Designing an antibody against a LAGLIDADG homing endonuclease

How does an antibody grip a surface that is largely comfortable in water? Our site, on a LAGLIDADG homing endonuclease from Littorina saxatilis, spreads histidines, threonines and acidic side chains across helices and loops. Burying such groups has a cost unless the binder replaces their hydrogen bonds to water.

Here is the target: MEEKEQQLQPTERPDQLVKLNRRSQTTILRLRTGHCGLNKHLKRLGLRDTAQCECGSEEQTPEHILQTCPHLETARQHYWPEDTSLGTKRWGPAAELLKTADFMATTDLTI

And here is the starting antibody Fv: VH: QVQLQQPGAELVKPGASVKLSCKASGYTDTPYFMHWVKQRPGRGLEWIGRISDKPGNPAYNEKFKSKATLQVDKPSSTAYMQLSSLTSEDSAVYYCARDPLRRYSILDYWGQGTTLTVSS VL: QAVVTQESALTTSPGETVTLTCRSSTGTVRGYYSVNWVQEKPDHLFTGLIGGTSYRLPGVPARFSGSLIGDKAALTITGGQTEDEAIYFCALQHKRGLVFGGGTKLTVL

In silico complex, binder last:
Amino acid sequence: MEEKEQQLQPTERPDQLVKLNRRSQTTILRLRTGHCGLNKHLKRLGLRDTAQCECGSEEQTPEHILQTCPHLETARQHYWPEDTSLGTKRWGPAAELLKTADFMATTDLTI
Amino acid sequence: QVQLQQPGAELVKPGASVKLSCKASGYTDTPYFMHWVKQRPGRGLEWIGRISDKPGNPAYNEKFKSKATLQVDKPSSTAYMQLSSLTSEDSAVYYCARDPLRRYSILDYWGQGTTLTVSS
Amino acid sequence: QAVVTQESALTTSPGETVTLTCRSSTGTVRGYYSVNWVQEKPDHLFTGLIGGTSYRLPGVPARFSGSLIGDKAALTITGGQTEDEAIYFCALQHKRGLVFGGGTKLTVL
């Protein structure tokens, strides 16, 4: 029974979301599910006329915000100067999840 | 209210180096990039580079990589640009300008510039 | 490196609408991350106006608007005023930084 716990690597496999404060946990959960105040979700609910991001290039989704939106490029360069996967940003260790929550707060995106 | 304070003028000799300063006040708790911009009459504005308020994250215009070195001293809220091997081509007004890292906002506040004169 | 071109000078009158343009030697500004506009008034007084191509920064008068027109970026001043006499620079944001245009001197007579 105890050997199954030792086969879990001492790595980022366990979800560390619970280590964050309540506001940051909520931010990360919304980015993971897409059930958030971004245009694609709001259009699906009938609360917005368009799914398009204001940048004009793609739908406004968590993936677009975290990886590709040109209006957020300088903020991404600050928080992730090295290429960083979407998976790390949403499912990484607590330090990475906190970076993602801080990015959302600094860019003044309400979700 | 953000303010960026720069010395008004610097006079230096050809071949020397100079270190220009930009002290930020009224804004201490949020991250930003500090940009540096060169202005000469008839040449408009040239982007030199930018640096975060965290160490080790500068980016440069390729034209200025061998000329300029950017630094930040976070405890004093002061950004620095060192210019090396000065020539008359380096005589210009040099500005610092802030990027607050909010969406859409870039170069929102500017210093009043330092006039660098390289006398030969 | 790309060259960013603006009108060297434009003249307008109070109450008139004027449009300043910003063009890239690469053919279109639409390939850049964003277009930004900055105003320079006498004694090196620089103020940001527009970011993200069309977003007016806080405190900027509503008569200033940014847009794309074809392959160019545009700054439109609707109902220009005498205090709008200034030099206007566009800056095109790309992955590695910014490229400034040469600036447009706007005279309001």

Every structure and binding outcome here is computed, not measured. Numbering runs sequentially along each chain, without an antibody scheme.

At the start, the heavy chain covers target T74, Q77 and H78 and reaches target E54 and T107, while the light chain meets target P70, E73 and Q77. Each trial mutates the running best, and only improvements carry forward.

Trial 1. We begin with heavy-chain F33W+K54E+P55F. F33 rests on target T74, Q77 and H78, K54 on H78, and P55 has no steady partner. The model predicts improved binding, so this becomes the running best. W33 keeps those contacts and hydrogen-bonds to the target's T74 backbone, F55 meets target H78 and Y79, and E54 only grazes H78. Heavy-chain S52 gains a hydrogen bond to H78, while heavy-chain R102 loses target D108. Aromatic cover around H78 may help, though no mutation is isolated.

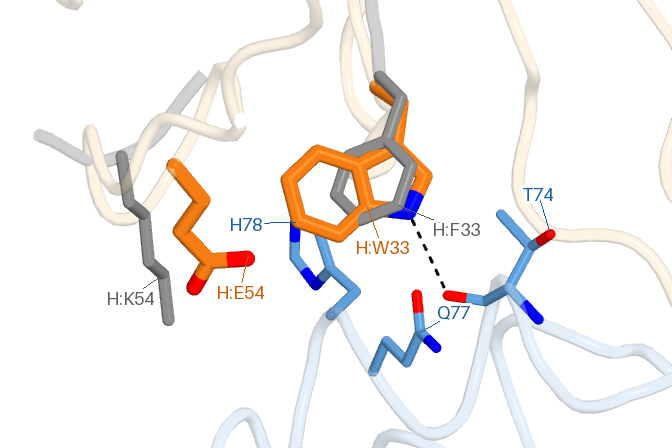
Heavy-chain F33W+K54E beside target T74, Q77 and H78, with old side chains gray, new ones orange and target residues blue. Each close-up shows one of several predicted models, with close polar atoms joined by dashes; some don't hold up in repeat predictions, and the text doesn't count them.

Trial 2. Next comes heavy-chain Y32Q+Y104L. Y32 grazes target H78, while Y104 hydrogen-bonds to target E54 and leans on H71. Predicted recognition is far poorer than in the running best. Q32 still grazes H78 and L104 keeps H71, but the E54 bond disappears, as does heavy-chain R103's backbone bond to target T107. Leucine's lack of a hydroxyl may contribute.

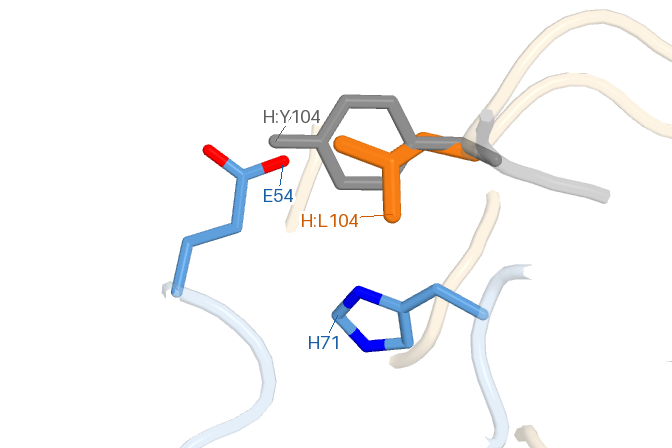
Heavy-chain Y104L beside target E54 and H71.

Trial 3. Take heavy-chain L101F+S105T with light-chain Y33F. L101 nestles against target A75, H78 and T106, S105 brushes target H71 and T74, and Y33 lies on target P70 and E73. The modelled interface is plausibly much less stable. No reliable placement emerges, so crowding by phenylalanine at 101 is only a guess.

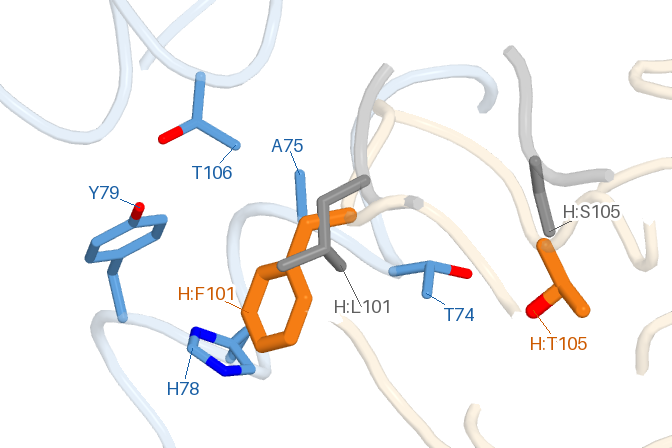
Heavy-chain L101F+S105T, overlaid on the earlier pose, near target T74, A75, H78 and T106.

Trial 4. Now consider heavy-chain R103G+Y104D with light-chain Y33G. R103 forms a salt bridge with target E54 and contacts T107 and L109, Y104 meets target E54 and H71, and Y33 covers target P70 and E73. On this prediction, binding would be much weaker. The new contacts are uncertain, but removing a positive charge and adding a negative one beside a glutamate looks unfavorable.

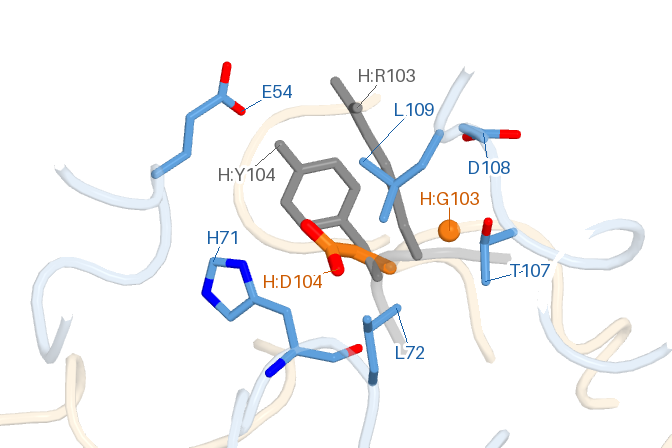
Heavy-chain R103G+Y104D near target E54, H71, T107 and L109.

Trial 5. Heavy-chain D53G joins light-chain Y33Q. D53 skims target H78, and Y33 sits against target P70 and E73. The model reports greatly impaired binding. It cannot settle the complex; a looser loop or the lost aromatic ring could be responsible.

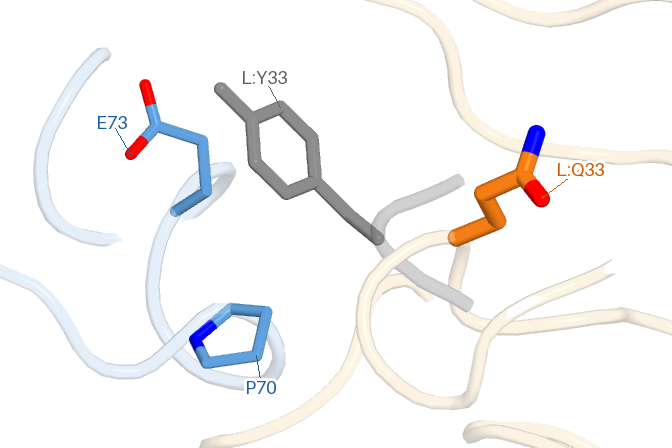
Light-chain Y33Q, overlaid on the earlier pose, beside target P70 and E73.

Trial 6. Heavy-chain W33F+E54K+F55K changes the tryptophan on target T74, Q77 and H78, the glutamate grazing H78, and the phenylalanine on H78 and Y79. Computed recognition is far poorer than in the running best. With no dependable structure, we can only suspect reduced aromatic cover or added positive charge.

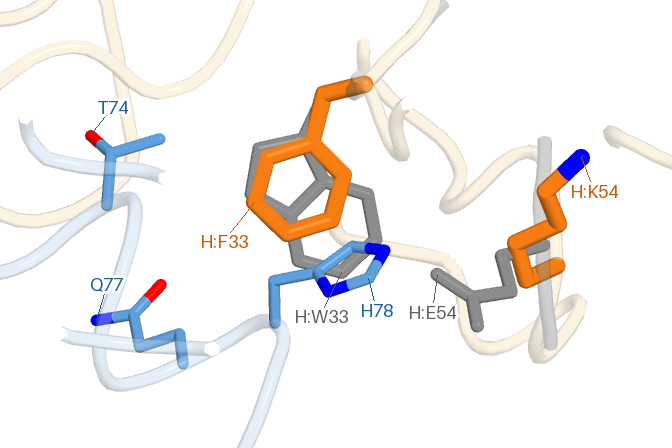
Heavy-chain W33F+E54K beside target T74, Q77 and H78.

Trial 7. In heavy-chain P31L+D99Y+L101W, the outgoing proline touches target H78, the aspartate brushes T74, and the leucine meets A75, H78 and T106. The predicted interface is plausibly far less stable. The antibody finds no clear position, perhaps because the enlarged side chains overfill the space along the helix.

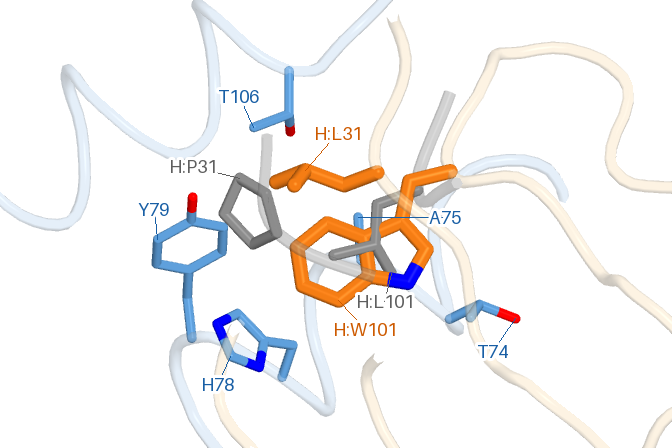
Heavy-chain P31L+L101W near target T74, A75, H78 and T106.

Trial 8. We turn to heavy-chain S52N+D53Y+R102Y. S52 hydrogen-bonds to target H78, D53 skims it, and R102 bonds to the target's T106 backbone. Binding is expected to be much weaker. The arrangement is unresolved, though disrupting those hydrogen bonds is a reasonable suspicion.

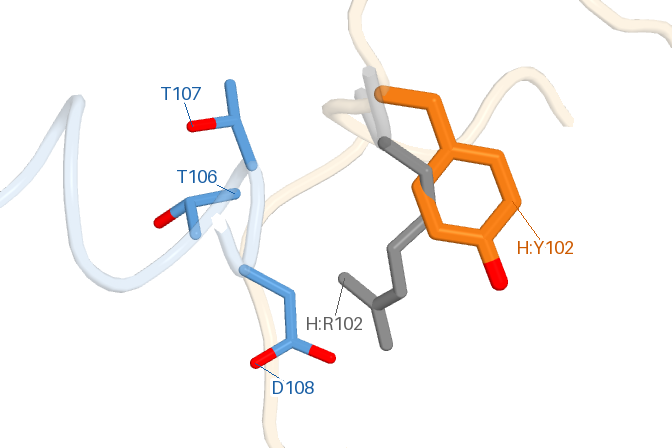
Heavy-chain R102Y, overlaid on the earlier pose, beside target T106, T107 and D108.

Trial 9. Here is heavy-chain D53L+F55L+R103W. D53 grazes target H78, F55 covers target H78 and Y79, and R103 engages target E54, T107 and L109. Model output shows severely impaired binding. No contacts can be trusted, but tryptophan cannot form arginine's salt bridge, which may matter.

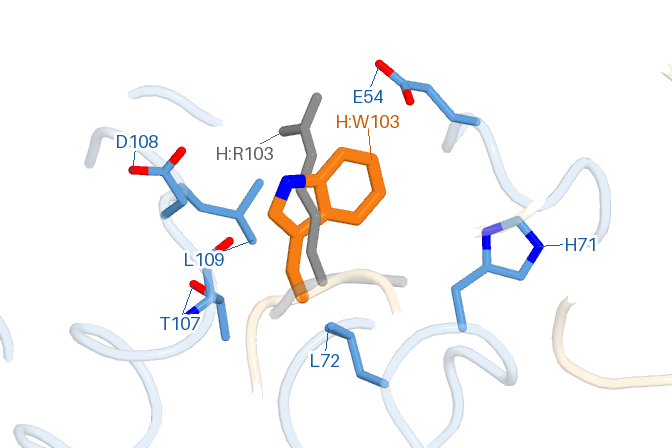
Heavy-chain R103W near target E54, T107 and L109.

Trial 10. Heavy-chain G56D+L101F comes with light-chain K95R. G56 has no steady contact, L101 sits against target A75, H78 and T106, and K95's backbone bonds to target Q77. Predicted recognition falls far below the running best. The geometry is uncertain, but L101F's recurrence strengthens our suspicion of crowding.

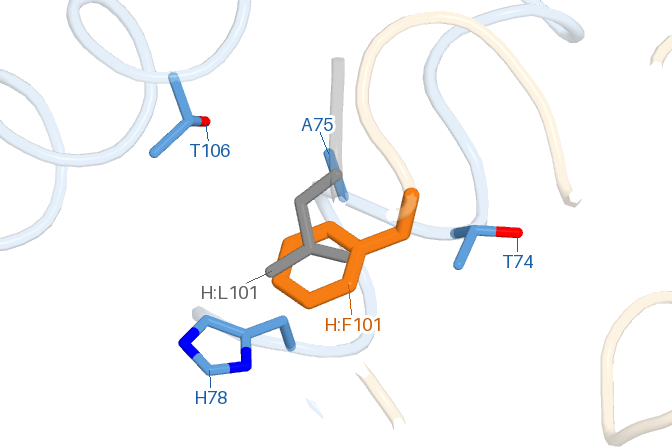
Heavy-chain L101F near target T74, A75, H78 and T106.

Trial 11. Heavy-chain D53H+R103N replaces the aspartate skimming target H78 and the arginine holding target E54, T107 and L109. The computed interface is plausibly much less stable. No convincing complex forms in the model; short, neutral asparagine may be a poor substitute for arginine.

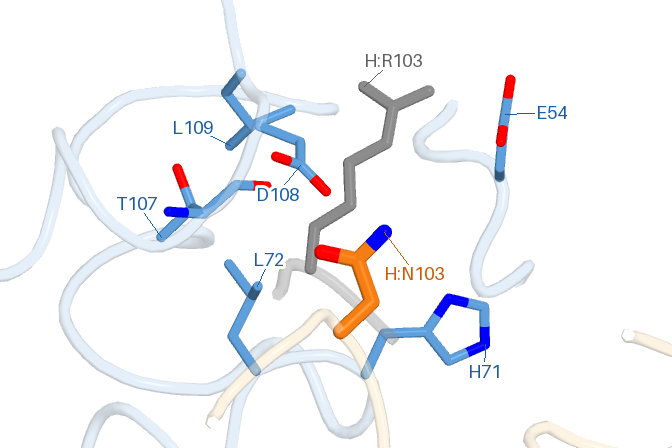
Heavy-chain R103N near target E54, T107 and L109.

Trial 12. Consider heavy-chain E54Y+L101F+R103G. The antibody's E54 grazes target H78, L101 meets target A75, H78 and T106, and R103 reaches the target's own E54, T107 and L109. On this prediction, binding would be far weaker. Placement is unreliable, and our concerns at both 101 and 103 could apply.

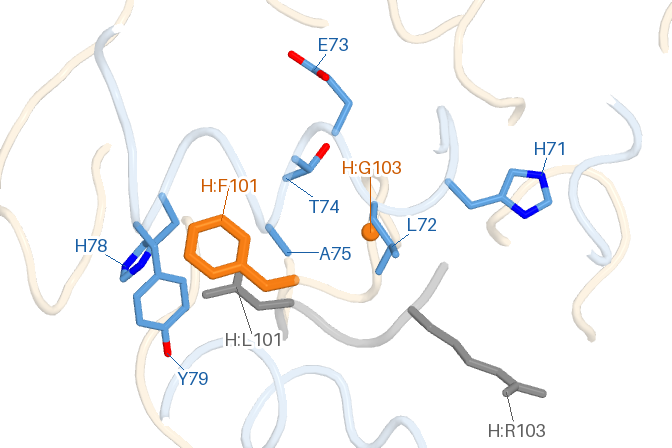
Heavy-chain L101F+R103G, overlaid on the earlier pose, near target H71, T74, A75 and H78.

Trial 13. Next is light-chain Y32R+R96K, where neither original residue steadily touches the target. The model predicts improved binding, and both mutations enter the running best. R32 just brushes target P70, and K96 makes no lasting contact. Light-chain S34 gains target H71, while light-chain Y33 loses its packing against P70 and E73. These contacts do not clearly explain the gain.

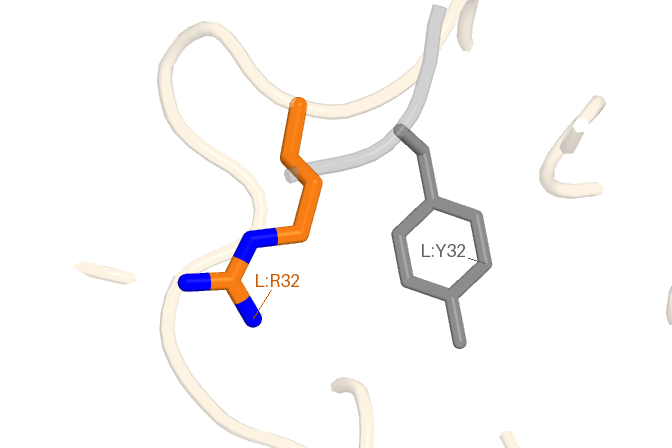
Light-chain Y32R, with the old binder overlaid on the new pose and no target residue close enough to draw.

Trial 14. Heavy-chain W33V+D53N accompanies light-chain L57I. Only W33 has steady contacts, with target T74, Q77 and H78. Predicted recognition roughly equals that of the running best, which stays. V33 retains T74 and H78 but loses Q77 and the backbone bond. A new hydrogen bond from heavy-chain E54 to target H78, and heavy-chain F55 settling on target Y79, may compensate.

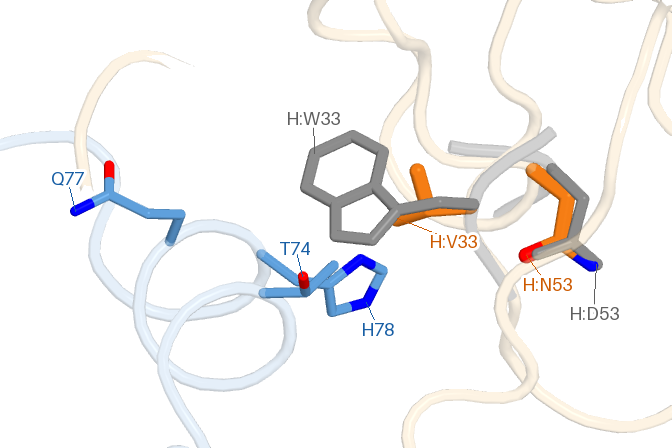
Heavy-chain W33V+D53N near target T74, Q77 and H78.

Trial 15. Now take heavy-chain D53N+S105D with light-chain Q93T. D53 lacks a steady partner, S105 hydrogen-bonds to target T74 and the H71 backbone, and Q93 touches T74. The modelled interface is plausibly about as stable as before. D105 and T93 preserve those contacts, while light-chain K95 trades target Q77 for a salt bridge with D83, and heavy-chain R50 also releases Q77. Gains and losses seem to cancel.

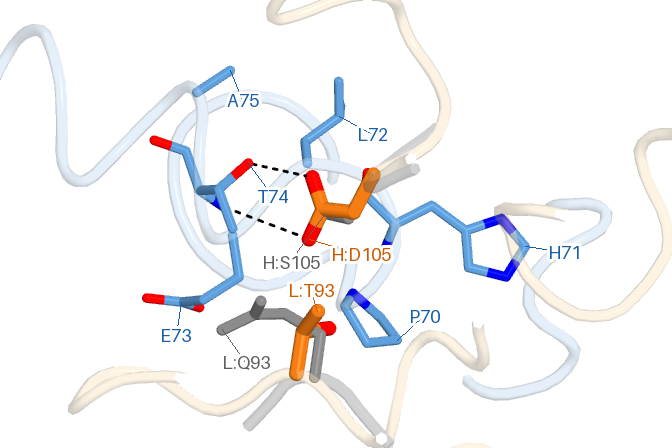
Heavy-chain S105D and light-chain Q93T near target H71, E73 and T74.

Trial 16. Heavy-chain F55W+L101E joins light-chain Y33R. F55 rests on target H78, L101 on target A75, H78 and T106, and Y33 skims target P70 and H71. Binding is predicted to be much weaker. The model offers no firm structure, but burying a charge in leucine's place is probably costly.

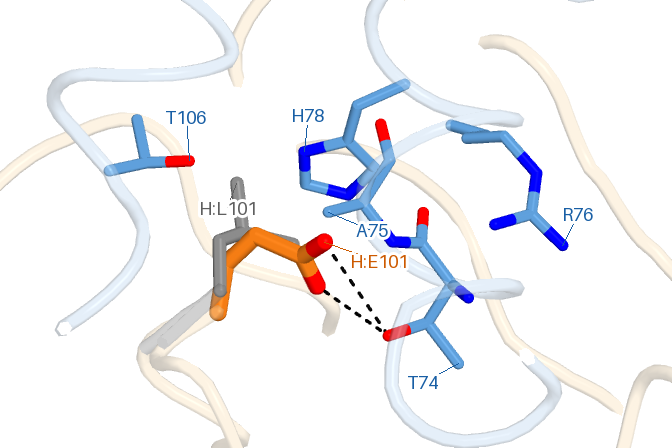
Heavy-chain L101E near target A75, H78 and T106.

Trial 17. Heavy-chain W33V+S105D changes the tryptophan on target T74, Q77 and H78 and the serine bonded to target H71 and T74. The model reports impaired binding. D105 adds hydrogen bonds to the target's E73 and T74 backbone, yet V33 touches only T74, and heavy-chain D99 loses its bond there. Each mutation was tolerated in other company, so changing both neighbors of T74 together may be the problem.

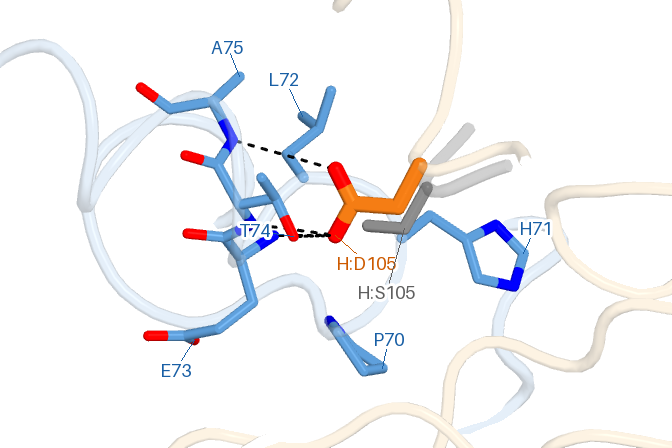
Heavy-chain S105D near target H71, L72, E73 and T74.

Trial 18. Heavy-chain D53N+S105D replaces an aspartate without steady contacts and that same serine on target H71 and T74. Computed recognition about matches the running best. N53 remains unengaged, and D105 rests on T74 without serine's hydrogen bonds, suggesting that those bonds are not decisive.

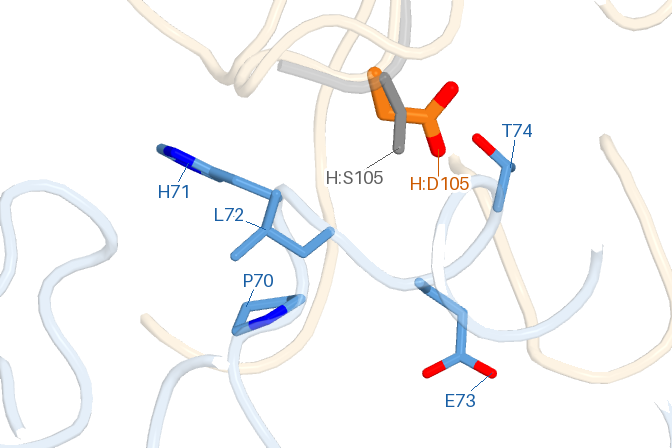
Heavy-chain S105D near target P70, H71 and T74.

The overall best comes from trial 13 and carries heavy-chain F33W+K54E+P55F with light-chain Y32R+R96K. Its predicted binding is far better than at the start, and its interface is confidently modelled.

Here is its sequence: VH: QVQLQQPGAELVKPGASVKLSCKASGYTDTPYWMHWVKQRPGRGLEWIGRISDEFGNPAYNEKFKSKATLQVDKPSSTAYMQLSSLTSEDSAVYYCARDPLRRYSILDYWGQGTTLTVSS VL: QAVVTQESALTTSPGETVTLTCRSSTGTVRGRYSVNWVQEKPDHLFTGLIGGTSYRLPGVPARFSGSLIGDKAALTITGGQTEDEAIYFCALQHKKGLVFGGGTKLTVL

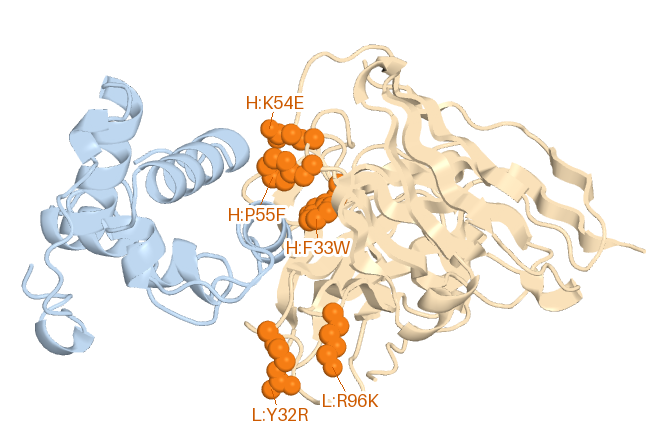
The whole final complex, with the target pale blue, the binder pale orange and side chains that differ from the start as orange spheres.

So what does this target want? The predictions favor close packing around target T74 and H78, edged with hydrogen bonds. On the heavy chain, that means aromatic W33 and F55, a medium-sized hydrophobic L101, and polar R50, S52 and D99 for target Q77, H78 and T74 respectively. Toward the target's E54 and T107, they favor the long, positive heavy-chain R103 and the hydroxyl-bearing Y104. Light-chain S34, G52, Q93 and K95 complete the contact with target H71, T74 and Q77, and the light-chain R32 and K96 pair is favored for unclear reasons.

Heavy-chain 53 can accept asparagine and 105 aspartate, without predicted gain. The predictions argue against bulky or charged residues at heavy-chain 101, replacing heavy-chain R103 or Y104, and pairing heavy-chain W33V+S105D. Every variant replacing light-chain Y33 also fares badly. Because the mutations always come in groups, each single-position preference remains an inference.